# Fitting a minibinder to a LytTR-type domain

The chemical problem at this site was to cover a surface of mixed character, where aromatic and aliphatic side chains lay beside exposed backbone and polar, charged loops. A partner had to bury the greasy parts without leaving the polar groups unsatisfied. The target was an HTH LytTR-type domain-containing protein from Paenibacillus, possibly just one domain of it, and the binder was a helical protein of 69 residues.

Target sequence: MDLMTEILGQRIYDGEIDGDQFDTFKLGEVFFVDIFQPKKNYHIPRFHTTKGLFTFITTLEACKQIFLPLGFVALDVNNLVNVEHIREVTKTFYAITAHFEGGYTANVAKGKLPLVEHLLKKG

Starting design: DNDFLFKIVNRPSASEEEFNRLKNVQKRFAEKLDPILEEAESKEEWDRAMEENSDRIQKILEEIMEEEQ

Computed backbone of the complex, before any changes:
Amino acid sequence: MDLMTEILGQRIYDGEIDGDQFDTFKLGEVFFVDIFQPKKNYHIPRFHTTKGLFTFITTLEACKQIFLPLGFVALDVNNLVNVEHIREVTKTFYAITAHFEGGYTANVAKGKLPLVEHLLKKG
Amino acid sequence: DNDFLFKIVNRPSASEEEFNRLKNVQKRFAEKLDPILEEAESKEEWDRAMEENSDRIQKILEEIMEEEQ
């Protein structure tokens, strides 16, 4: 699979799955993947993309097998981030945050800061 | 290991027919998985259930893919 591969995903609205709303996105359009819980028993990947939020039934571990070879990196325990899409990184006393187009944000663990330190916003 | 899960999404094309077929596959897959995964209470349990049942889940997906073809 490569960055031009298209994925059929189910759209996420307000943290919920809309059962009839499907669209496609390319792997290269993904800013980052994290985990959300649309149903009590489901802990599935949430794809943040240029076209909005998507999911399909899989695991973060399966996503790692596809996305790590494409240059994505884990910046926190439950995410996979395309660093090339990060617009800036901010740091507060409590959190390090990567910011993306569309207002999306991903957490950065303190031990992972060196991977994105060059993107830190200076005050 | 679990890359078969990407097969149901890896074939969208310009064809509206194939798009709708894959959409139906995903909806049916979710329905078949509900009773298998109803006990997962965490991400770790979800990942474990998907891995431990991977052969069964793959067969379910392959049956749905064949029936929608």
């Amino acid at each position: 699979m490569d960055l031009m591969t298209e994925i059929l995903g189910q759209r996420i609205y307000d943290g919920e799955i809309d059962g009839d709303q499907f669209d496609t996105f390319k792997l290269g359009e993904v800013f980052f993947v994290d985990i959300f819980q649309p149903k009590k028993n489901y802990h599935i990947p949430r794809f943040h993309t240029t076209k909005g939020l998507f999911t399909f039934i899989t695991t973060l571990e399966a996503c790692k097998q596809i996305f790590l070879p494409l240059g994505f990196v884990a910046l926190d325990v439950n995410n996979l981030v395309n660093v090339e899409h990060i617009r800036e990184v901010t740091k507060t006393f409590y959190a390090i945050t990567a910011h993306f187009e569309g207002g999306y944000t991903a957490n950065v663990a303190k031990g992972k800061l060196p991977l994105v330190e060059h993107l830190l916003k200076k005050g | 290991d679990n890359d078969f899960l990407f097969k149901i999404v890896n074939r969208p094309s310009a064809s509206e027919e194939e798009f709708n077929r894959l959409k139906n596959v995903q909806k049916r897959f979710a329905e078949k998985l509900d009773p298998i995964l109803e006990e997962a209470e965490s991400k770790e349990e979800w990942d474990r259930a998907m891995e431990e049942n991977s052969d069964r889940i793959q067969k379910i997906l392959e049956e749905i893919m064949e029936e929608e073809q």

All structures and binding effects described here were computed, and none was measured. A script chose the edits, all in the binder, and each trial was compared with the best design up to that point, the working design.

## Trial 1: valine 9 to arginine, alanine 30 to tyrosine

With valine 9 changed to arginine and alanine 30 to tyrosine, predicted binding stayed about level. Arg9 kept its backbone hydrogen bond to target Leu8 but no longer packed against it. Tyr30 reached target Gln10, Ile17, Tyr42 and Ile57, while the binder's Gln26 lost a hydrogen bond. Gains and losses may have cancelled, and neither edit was kept.

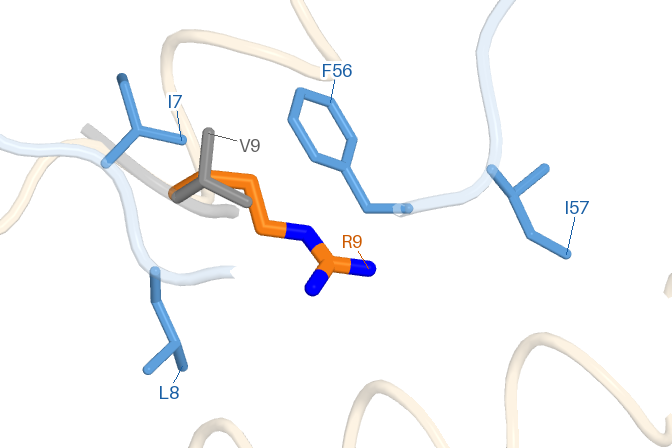
Valine 9 to arginine near target Ile7, Leu8 and Phe56, with the old side chain gray, the new one orange and target residues blue. These views use one predicted model apiece and draw its polar contacts as dashes; the discussion ignores those that don't recur across predictions.

## Trial 2: leucine 5 to alanine

Changing leucine 5 to alanine gave a design expected to be a weaker binder. Leucine had rested on target Thr58, and alanine touched both Thr58 and Phe56, so the contacts alone did not explain the loss. A methyl group may simply have buried less surface. Leucine stayed.

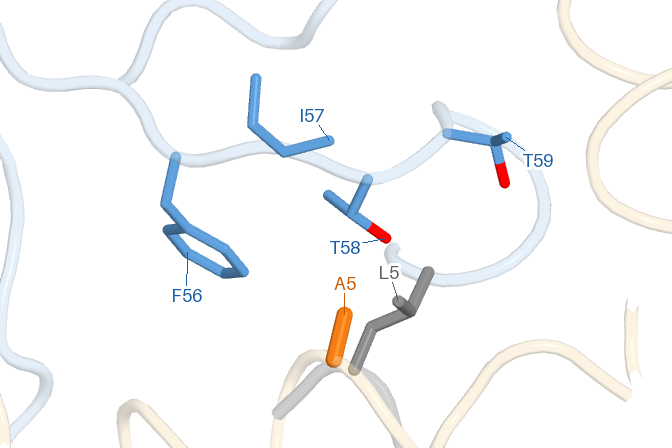
Leucine 5 to alanine beside target Phe56 and Thr58.

## Trial 3: asparagine 2 to proline, arginine 11 to phenylalanine

Asparagine 2 became proline and arginine 11 became phenylalanine, and a stronger binder was expected. Pro2, at the start of the first helix where proline fits easily, settled against target Ala62 and Gln65. Arg11 had made no lasting contact, whereas Phe11 lay on target Glu6 and Thr24 and formed a backbone hydrogen bond with Glu6. Either edit could have helped, and both entered the working design.

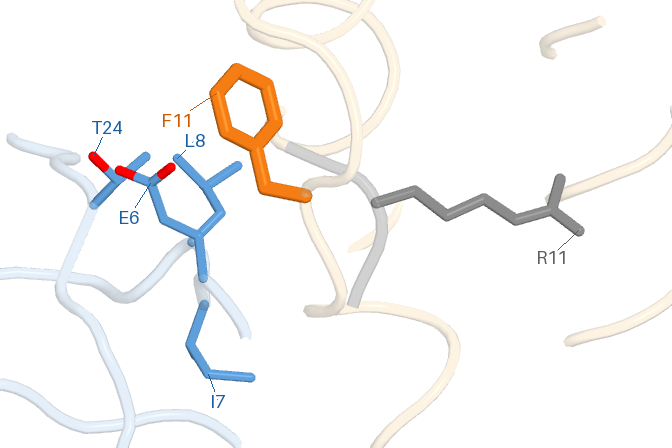
Arginine 11 to phenylalanine near target Glu6 and Thr24.

## Trial 4: phenylalanine 11 to serine, alanine 40 to lysine

A weaker binder was predicted when phenylalanine 11 went to serine and alanine 40 to lysine. Ser11 held the backbone bond to target Glu6 but gave up the packing on Glu6 and Thr24. The new lysine added contacts along the target's loop from Lys40 to His43, though binder Lys23 lost its salt bridge to target Asp20. Removal of the ring was one plausible cause, and the pair was dropped.

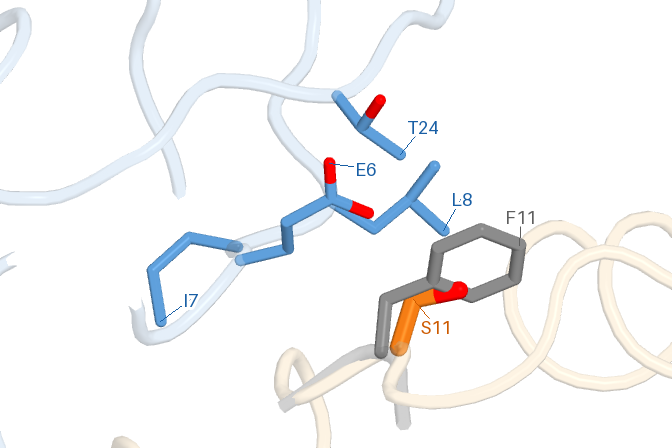
Phenylalanine 11 to serine near target Glu6 and Thr24.

## Trial 5: phenylalanine 29 to methionine, aspartate 34 to valine

Replacing phenylalanine 29 with methionine and aspartate 34 with valine was expected to weaken binding. Met29 left target Ile57, which the ring had covered. Asp34 had formed a salt bridge with target Lys39 and a hydrogen bond with Tyr42, and valine could supply neither. Each edit removed something, so the cost could not be apportioned, and neither was retained.

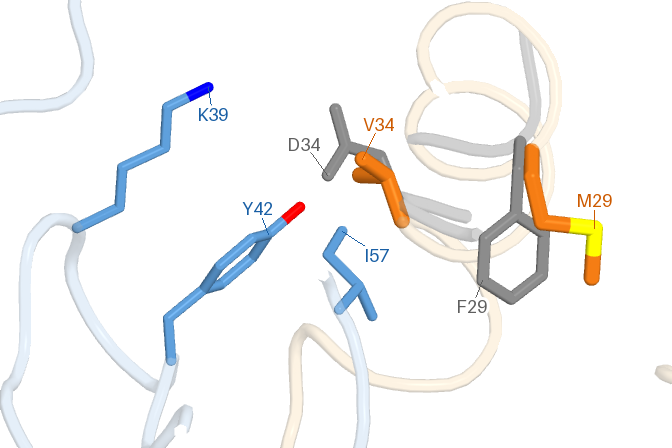
Phenylalanine 29 to methionine and aspartate 34 to valine, with target Lys39, Tyr42 and Ile57.

## Trial 6: glutamate 38 to threonine

Glutamate 38 to threonine yielded what was expected to be a stronger binder. Both residues made the same backbone hydrogen bond to target Asn41, but new backbone bonds appeared nearby, from binder Asp34 to target Tyr42 and from binder Ala40 to target Asn41. The shorter, branched side chain may have helped by shaping the binder's loop. Thr38 was carried forward.

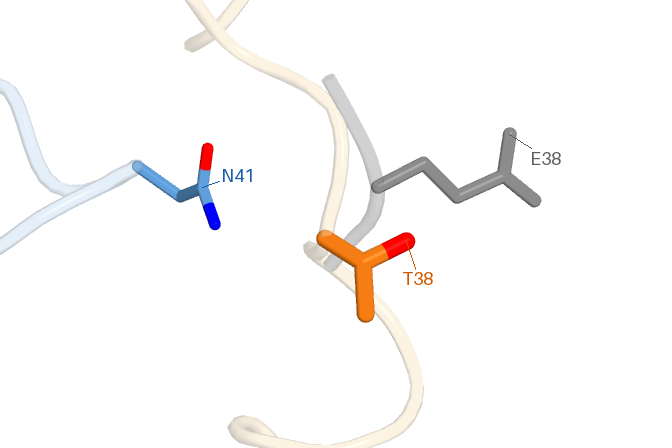
Glutamate 38 to threonine beside target Asn41.

## Trial 7: aspartate 1 to serine, asparagine 10 to isoleucine, tryptophan 46 to tyrosine

Aspartate 1 to serine, asparagine 10 to isoleucine and tryptophan 46 to tyrosine together made for a stronger predicted binder. Position 1 had no persistent contact before or after. Ile10 kept target Met1 and added Thr5. Tyr46 let go of target Asn41, Ile57 and a hydrogen bond to the His43 backbone, but still packed against Tyr42, His43, Ile44 and Thr59 and bonded to the Thr58 backbone. The source of the gain was unclear, and all three joined the working design.

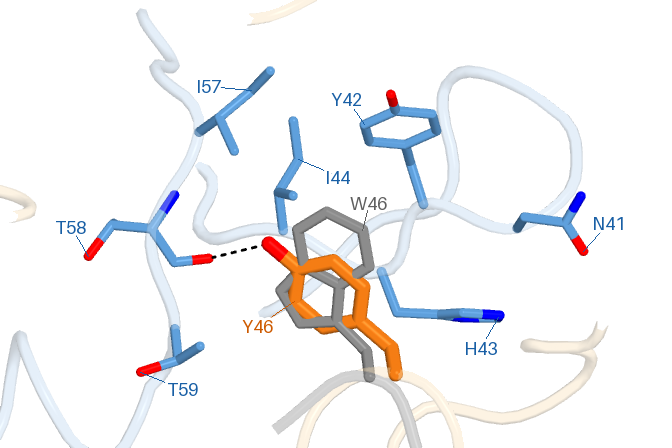
Tryptophan 46 to tyrosine among target Tyr42, His43, Ile44, Thr58 and Thr59.

## Trial 8: phenylalanine 6 to histidine, alanine 40 to glycine, lysine 43 to glutamate

The design with phenylalanine 6 changed to histidine, alanine 40 to glycine and lysine 43 to glutamate was expected to be a weaker binder. Phe6 had sat among target Met1, Phe56, Ala62, Cys63, Ile66 and Phe67, and the more polar histidine reached only Met1 and Ile66. Gly40 traded packing on target Asn41 for a backbone bond to His43, and Glu43 lost target Asn78. Poor filling of the hydrophobic pocket seemed the likeliest cause, and the set was discarded.

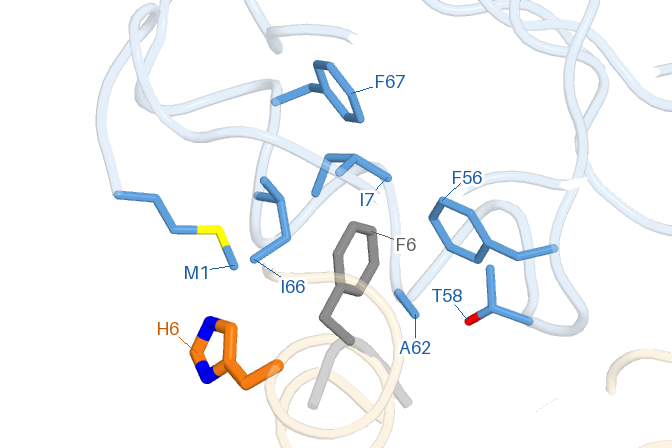
Phenylalanine 6 to histidine near target Met1, Phe56, Ile66 and Phe67.

## Trial 9: phenylalanine 29 to tryptophan, aspartate 34 to asparagine

Expected binding weakened with phenylalanine 29 changed to tryptophan and aspartate 34 to asparagine. Trp29 hydrogen-bonded to the backbone of target Ile57 instead of packing on that residue. Neutral Asn34 kept a hydrogen bond to target Tyr42 but lost its other contacts there and the salt bridge to Lys39. As in trial 5, packing and charge went together, and the working design stood.

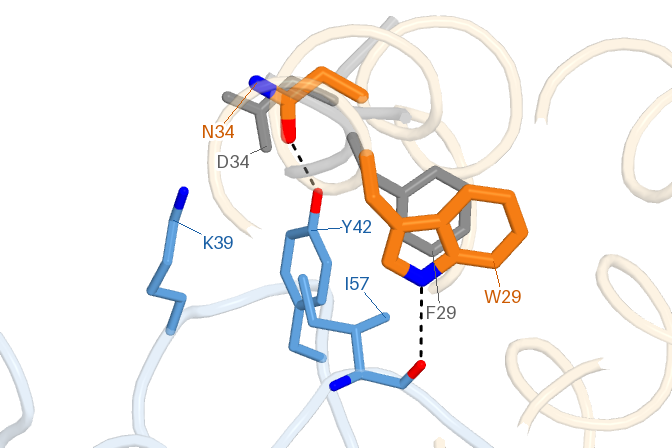
Phenylalanine 29 to tryptophan and aspartate 34 to asparagine, with target Lys39, Tyr42 and Ile57.

## Trial 10: phenylalanine 19 to tyrosine, phenylalanine 29 to leucine

Phenylalanine 19 to tyrosine, paired with phenylalanine 29 to leucine, produced a weaker binder in the prediction. Phe19 had covered target Leu8, Phe22, Asp23 and Thr24. Tyr19 gained a hydrogen bond to the Phe22 backbone but lost Asp23 and Thr24, perhaps shifting to accommodate its hydroxyl. Leu29 failed to hold target Ile57. Both phenylalanines remained.

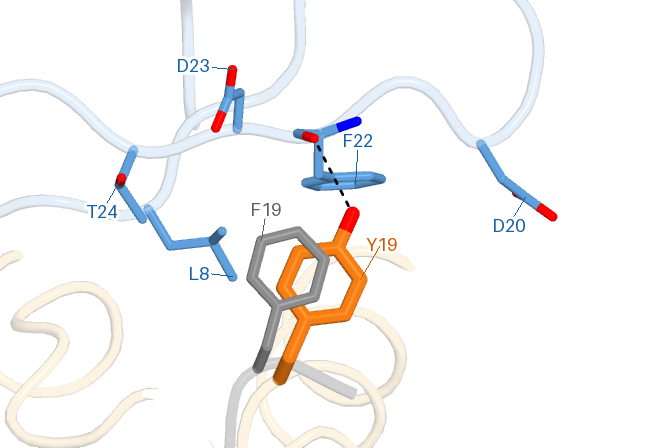
Phenylalanine 19 to tyrosine near target Leu8, Phe22, Asp23 and Thr24.

## Trial 11: proline 2 to isoleucine

Proline 2 to isoleucine left the expected binding essentially unchanged. Isoleucine kept target Ala62 and exchanged Gln65 for Thr59, suggesting that this edge of the interface accepted either nonpolar shape. Proline stayed.

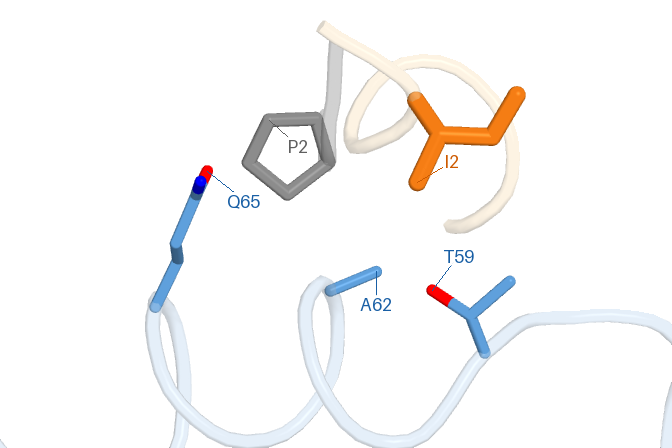
Proline 2 to isoleucine beside target Thr59, Ala62 and Gln65.

## Trial 12: phenylalanine 11 to isoleucine, phenylalanine 29 to leucine

Once phenylalanine 11 became isoleucine and phenylalanine 29 leucine, the design was expected to be a weaker binder. Ile11 preserved the backbone bond to target Glu6 but packed on Leu8 instead of Glu6 and Thr24. Leu29 only grazed target Ile57. Hydrophobicity alone apparently could not replace a flat ring at one or both positions, and the edits were set aside.

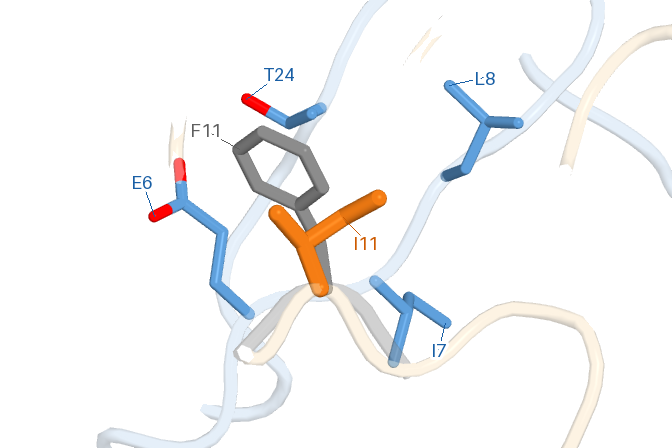
Phenylalanine 11 to isoleucine near target Glu6, Leu8 and Thr24.

## Trial 13: isoleucine 10 to leucine

Swapping isoleucine 10 for leucine made no clear difference to predicted binding. Leucine stayed on target Met1 and lost Thr5, which implied that the Thr5 contact counted for little. The working design kept isoleucine.

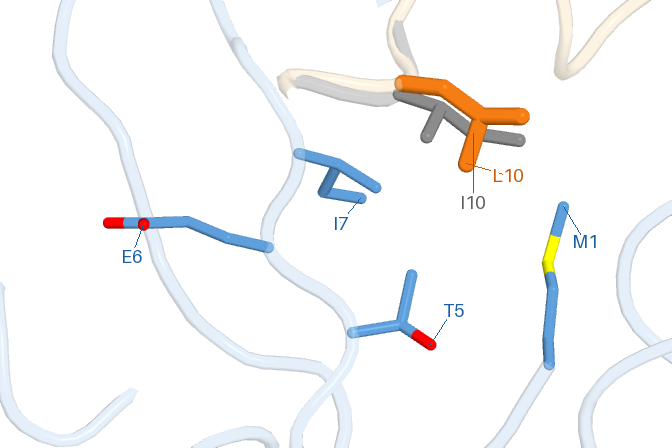
Isoleucine 10 to leucine beside target Met1 and Thr5.

## Trial 14: leucine 33 to isoleucine

After leucine 33 was changed to isoleucine, the design was expected to bind about as well as before. Both isomers packed on target Ile57. Binder Asp34 lost its salt bridge to target Lys39 and its backbone bond to Tyr42 at no evident cost, a caution against blaming trials 5 and 9 on that bridge alone. Leucine was retained.

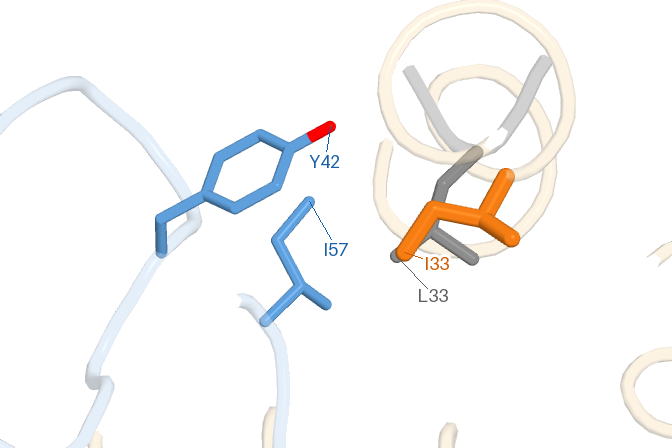
Leucine 33 to isoleucine near target Tyr42 and Ile57.

## Trial 15: phenylalanine 6 to isoleucine, valine 9 to leucine, lysine 43 to glutamine

A weaker binder was expected from phenylalanine 6 to isoleucine, valine 9 to leucine and lysine 43 to glutamine. Ile6 touched target Thr58 and kept part of the pocket, but no longer reached Met1 or Phe67. Leu9 reproduced the valine's contacts, and Gln43 hydrogen-bonded to target Asn78. An underfilled pocket was a reasonable explanation, though untested on its own. None was adopted.

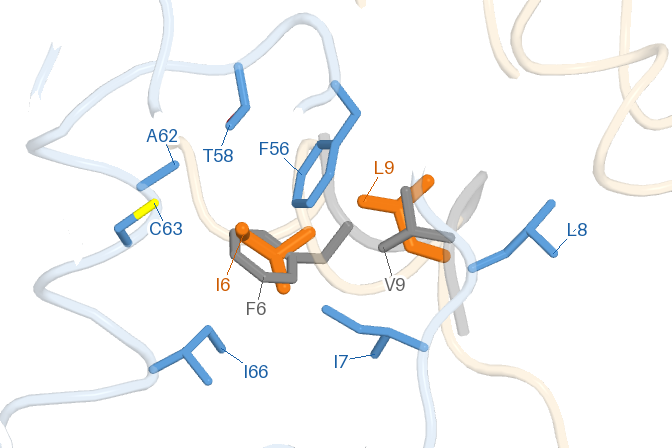
Phenylalanine 6 to isoleucine and valine 9 to leucine near target Ile7, Leu8, Phe56 and Ile66.

## Trial 16: phenylalanine 19 to leucine, lysine 23 to proline

Phenylalanine 19 to leucine with lysine 23 to proline was expected to give a far weaker binder. The complex could not be modelled reliably, so the new contacts were unknown. The old residues had both packed on target Phe22, and Lys23 had paired with target Asp20. Proline, lacking an amide hydrogen, could also have disrupted the binder's second helix. Both edits were rejected.

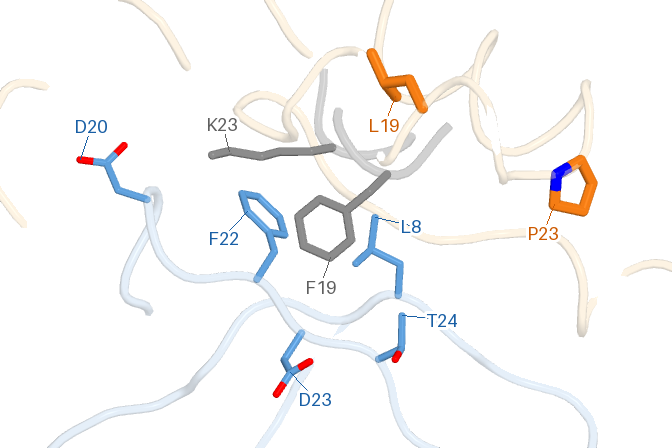
Phenylalanine 19 to leucine and lysine 23 to proline, with target Leu8, Asp20 and Phe22.

## Trial 17: valine 9 to alanine, glutamate 39 to aspartate

With valine 9 shortened to alanine and glutamate 39 to aspartate, the design was expected to be a stronger binder. Ala9 gave up target Ile7 but kept Phe56 and the backbone bond to Leu8. Binder Phe6 now reached target Ile7 and Leu27, as though the smaller neighbour let it sit deeper. Asp39 made a backbone hydrogen bond to target Asn41, which glutamate had scarcely touched. Either change might have been responsible, and both were carried forward.

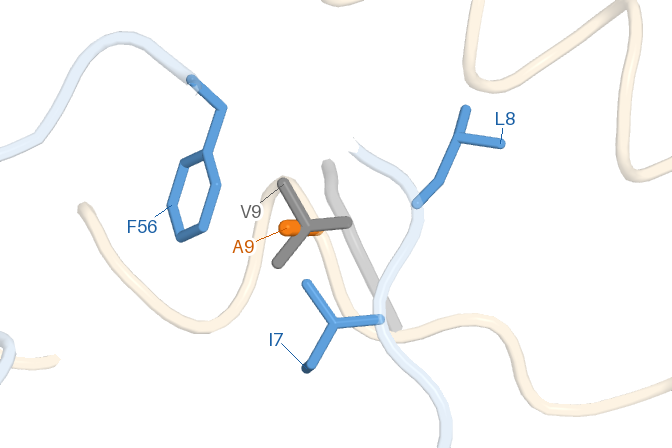
Valine 9 to alanine near target Ile7, Leu8 and Phe56.

## Trial 18: phenylalanine 19 to tyrosine, leucine 22 to glutamine, leucine 37 to phenylalanine

Changing phenylalanine 19 to tyrosine, leucine 22 to glutamine and leucine 37 to phenylalanine lowered the predicted binding strength. Tyr19 again lost target Asp23 and Thr24. Position 22 remained marginal and position 37 kept its contacts, while binder Leu33 slipped off target Ile57. The echo of trial 10 cast suspicion on the tyrosine without isolating it, and the working design was unchanged.

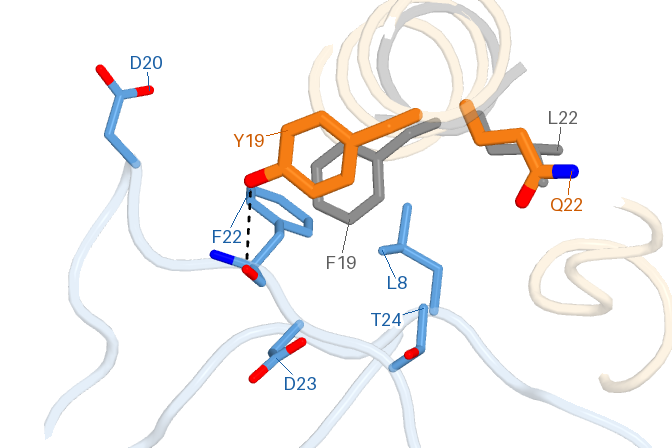
Phenylalanine 19 to tyrosine and leucine 22 to glutamine near target Leu8, Phe22, Asp23 and Thr24.

## Trial 19: phenylalanine 6 to tyrosine, alanine 9 to threonine, tyrosine 46 to phenylalanine

Phenylalanine 6 to tyrosine, alanine 9 to threonine and tyrosine 46 to phenylalanine left a design expected to be a much weaker binder. Tyr6 retained only target Met1, probably because the pocket could not accommodate a hydroxyl. Thr9 touched target Thr5 but lost Phe56 and the backbone bond to Leu8. Phe46 kept its packing but could not hydrogen-bond to target Thr58. Any of these losses may have contributed, and no edit was kept.

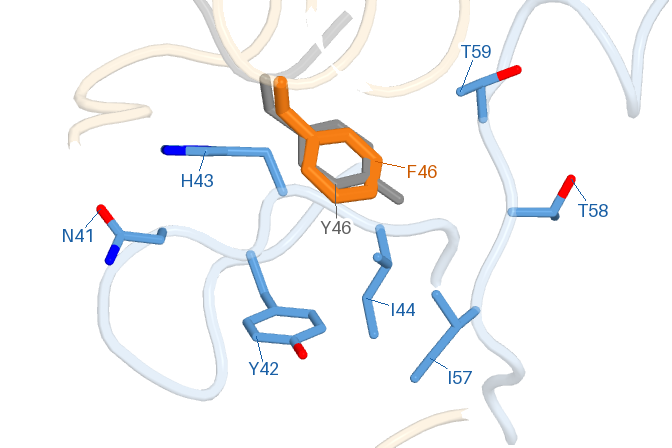
Tyrosine 46 to phenylalanine among target Tyr42, His43, Ile44, Thr58 and Thr59.

## The final design

The best design came from trial 17 and carried Ser1, Pro2, Ala9, Ile10, Phe11, Thr38, Asp39 and Tyr46. It was expected to be a far stronger binder than the starting design, and its interface was predicted with confidence.

Final sequence: SPDFLFKIAIFPSASEEEFNRLKNVQKRFAEKLDPILTDAESKEEYDRAMEENSDRIQKILEEIMEEEQ

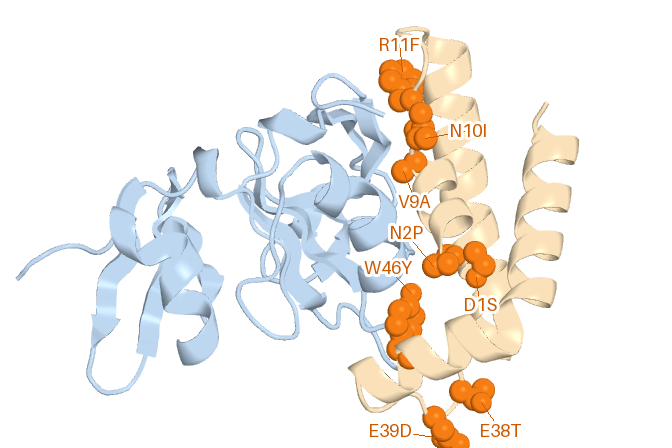
The whole final complex, with the target pale blue, the binder pale orange and side chains that differ from the start as orange spheres.

## What this target wants from a binder

The predictions favored phenylalanine at binder position 6, in the pocket lined by target Ile7, Leu27, Phe47, Phe56, Cys63, Ile66 and Phe67, flanked by leucine at 5 and a small alanine at 9. They also favored binder Phe11 on target Glu6 and Thr24, Phe19 on target Leu8 and Phe22, and Phe29 on target Ile57. Every design that replaced one of these rings was predicted to be weaker, although other edits always came along.

On the polar side, the computed preference was for binder Asp34 facing target Lys39 and Tyr42, Thr38 and Asp39 in the loop running along target Asn41, and Tyr46 combining packing with a hydrogen bond to target Thr58. Binder Lys23 and Lys27 complemented target Asp20, while positions 2, 10 and 33 tolerated the nonpolar swaps tried.

The predictions argued against polar rings at binder positions 6 and 19, aliphatic stand-ins for the phenylalanines, trimming Leu5, and proline within the second helix.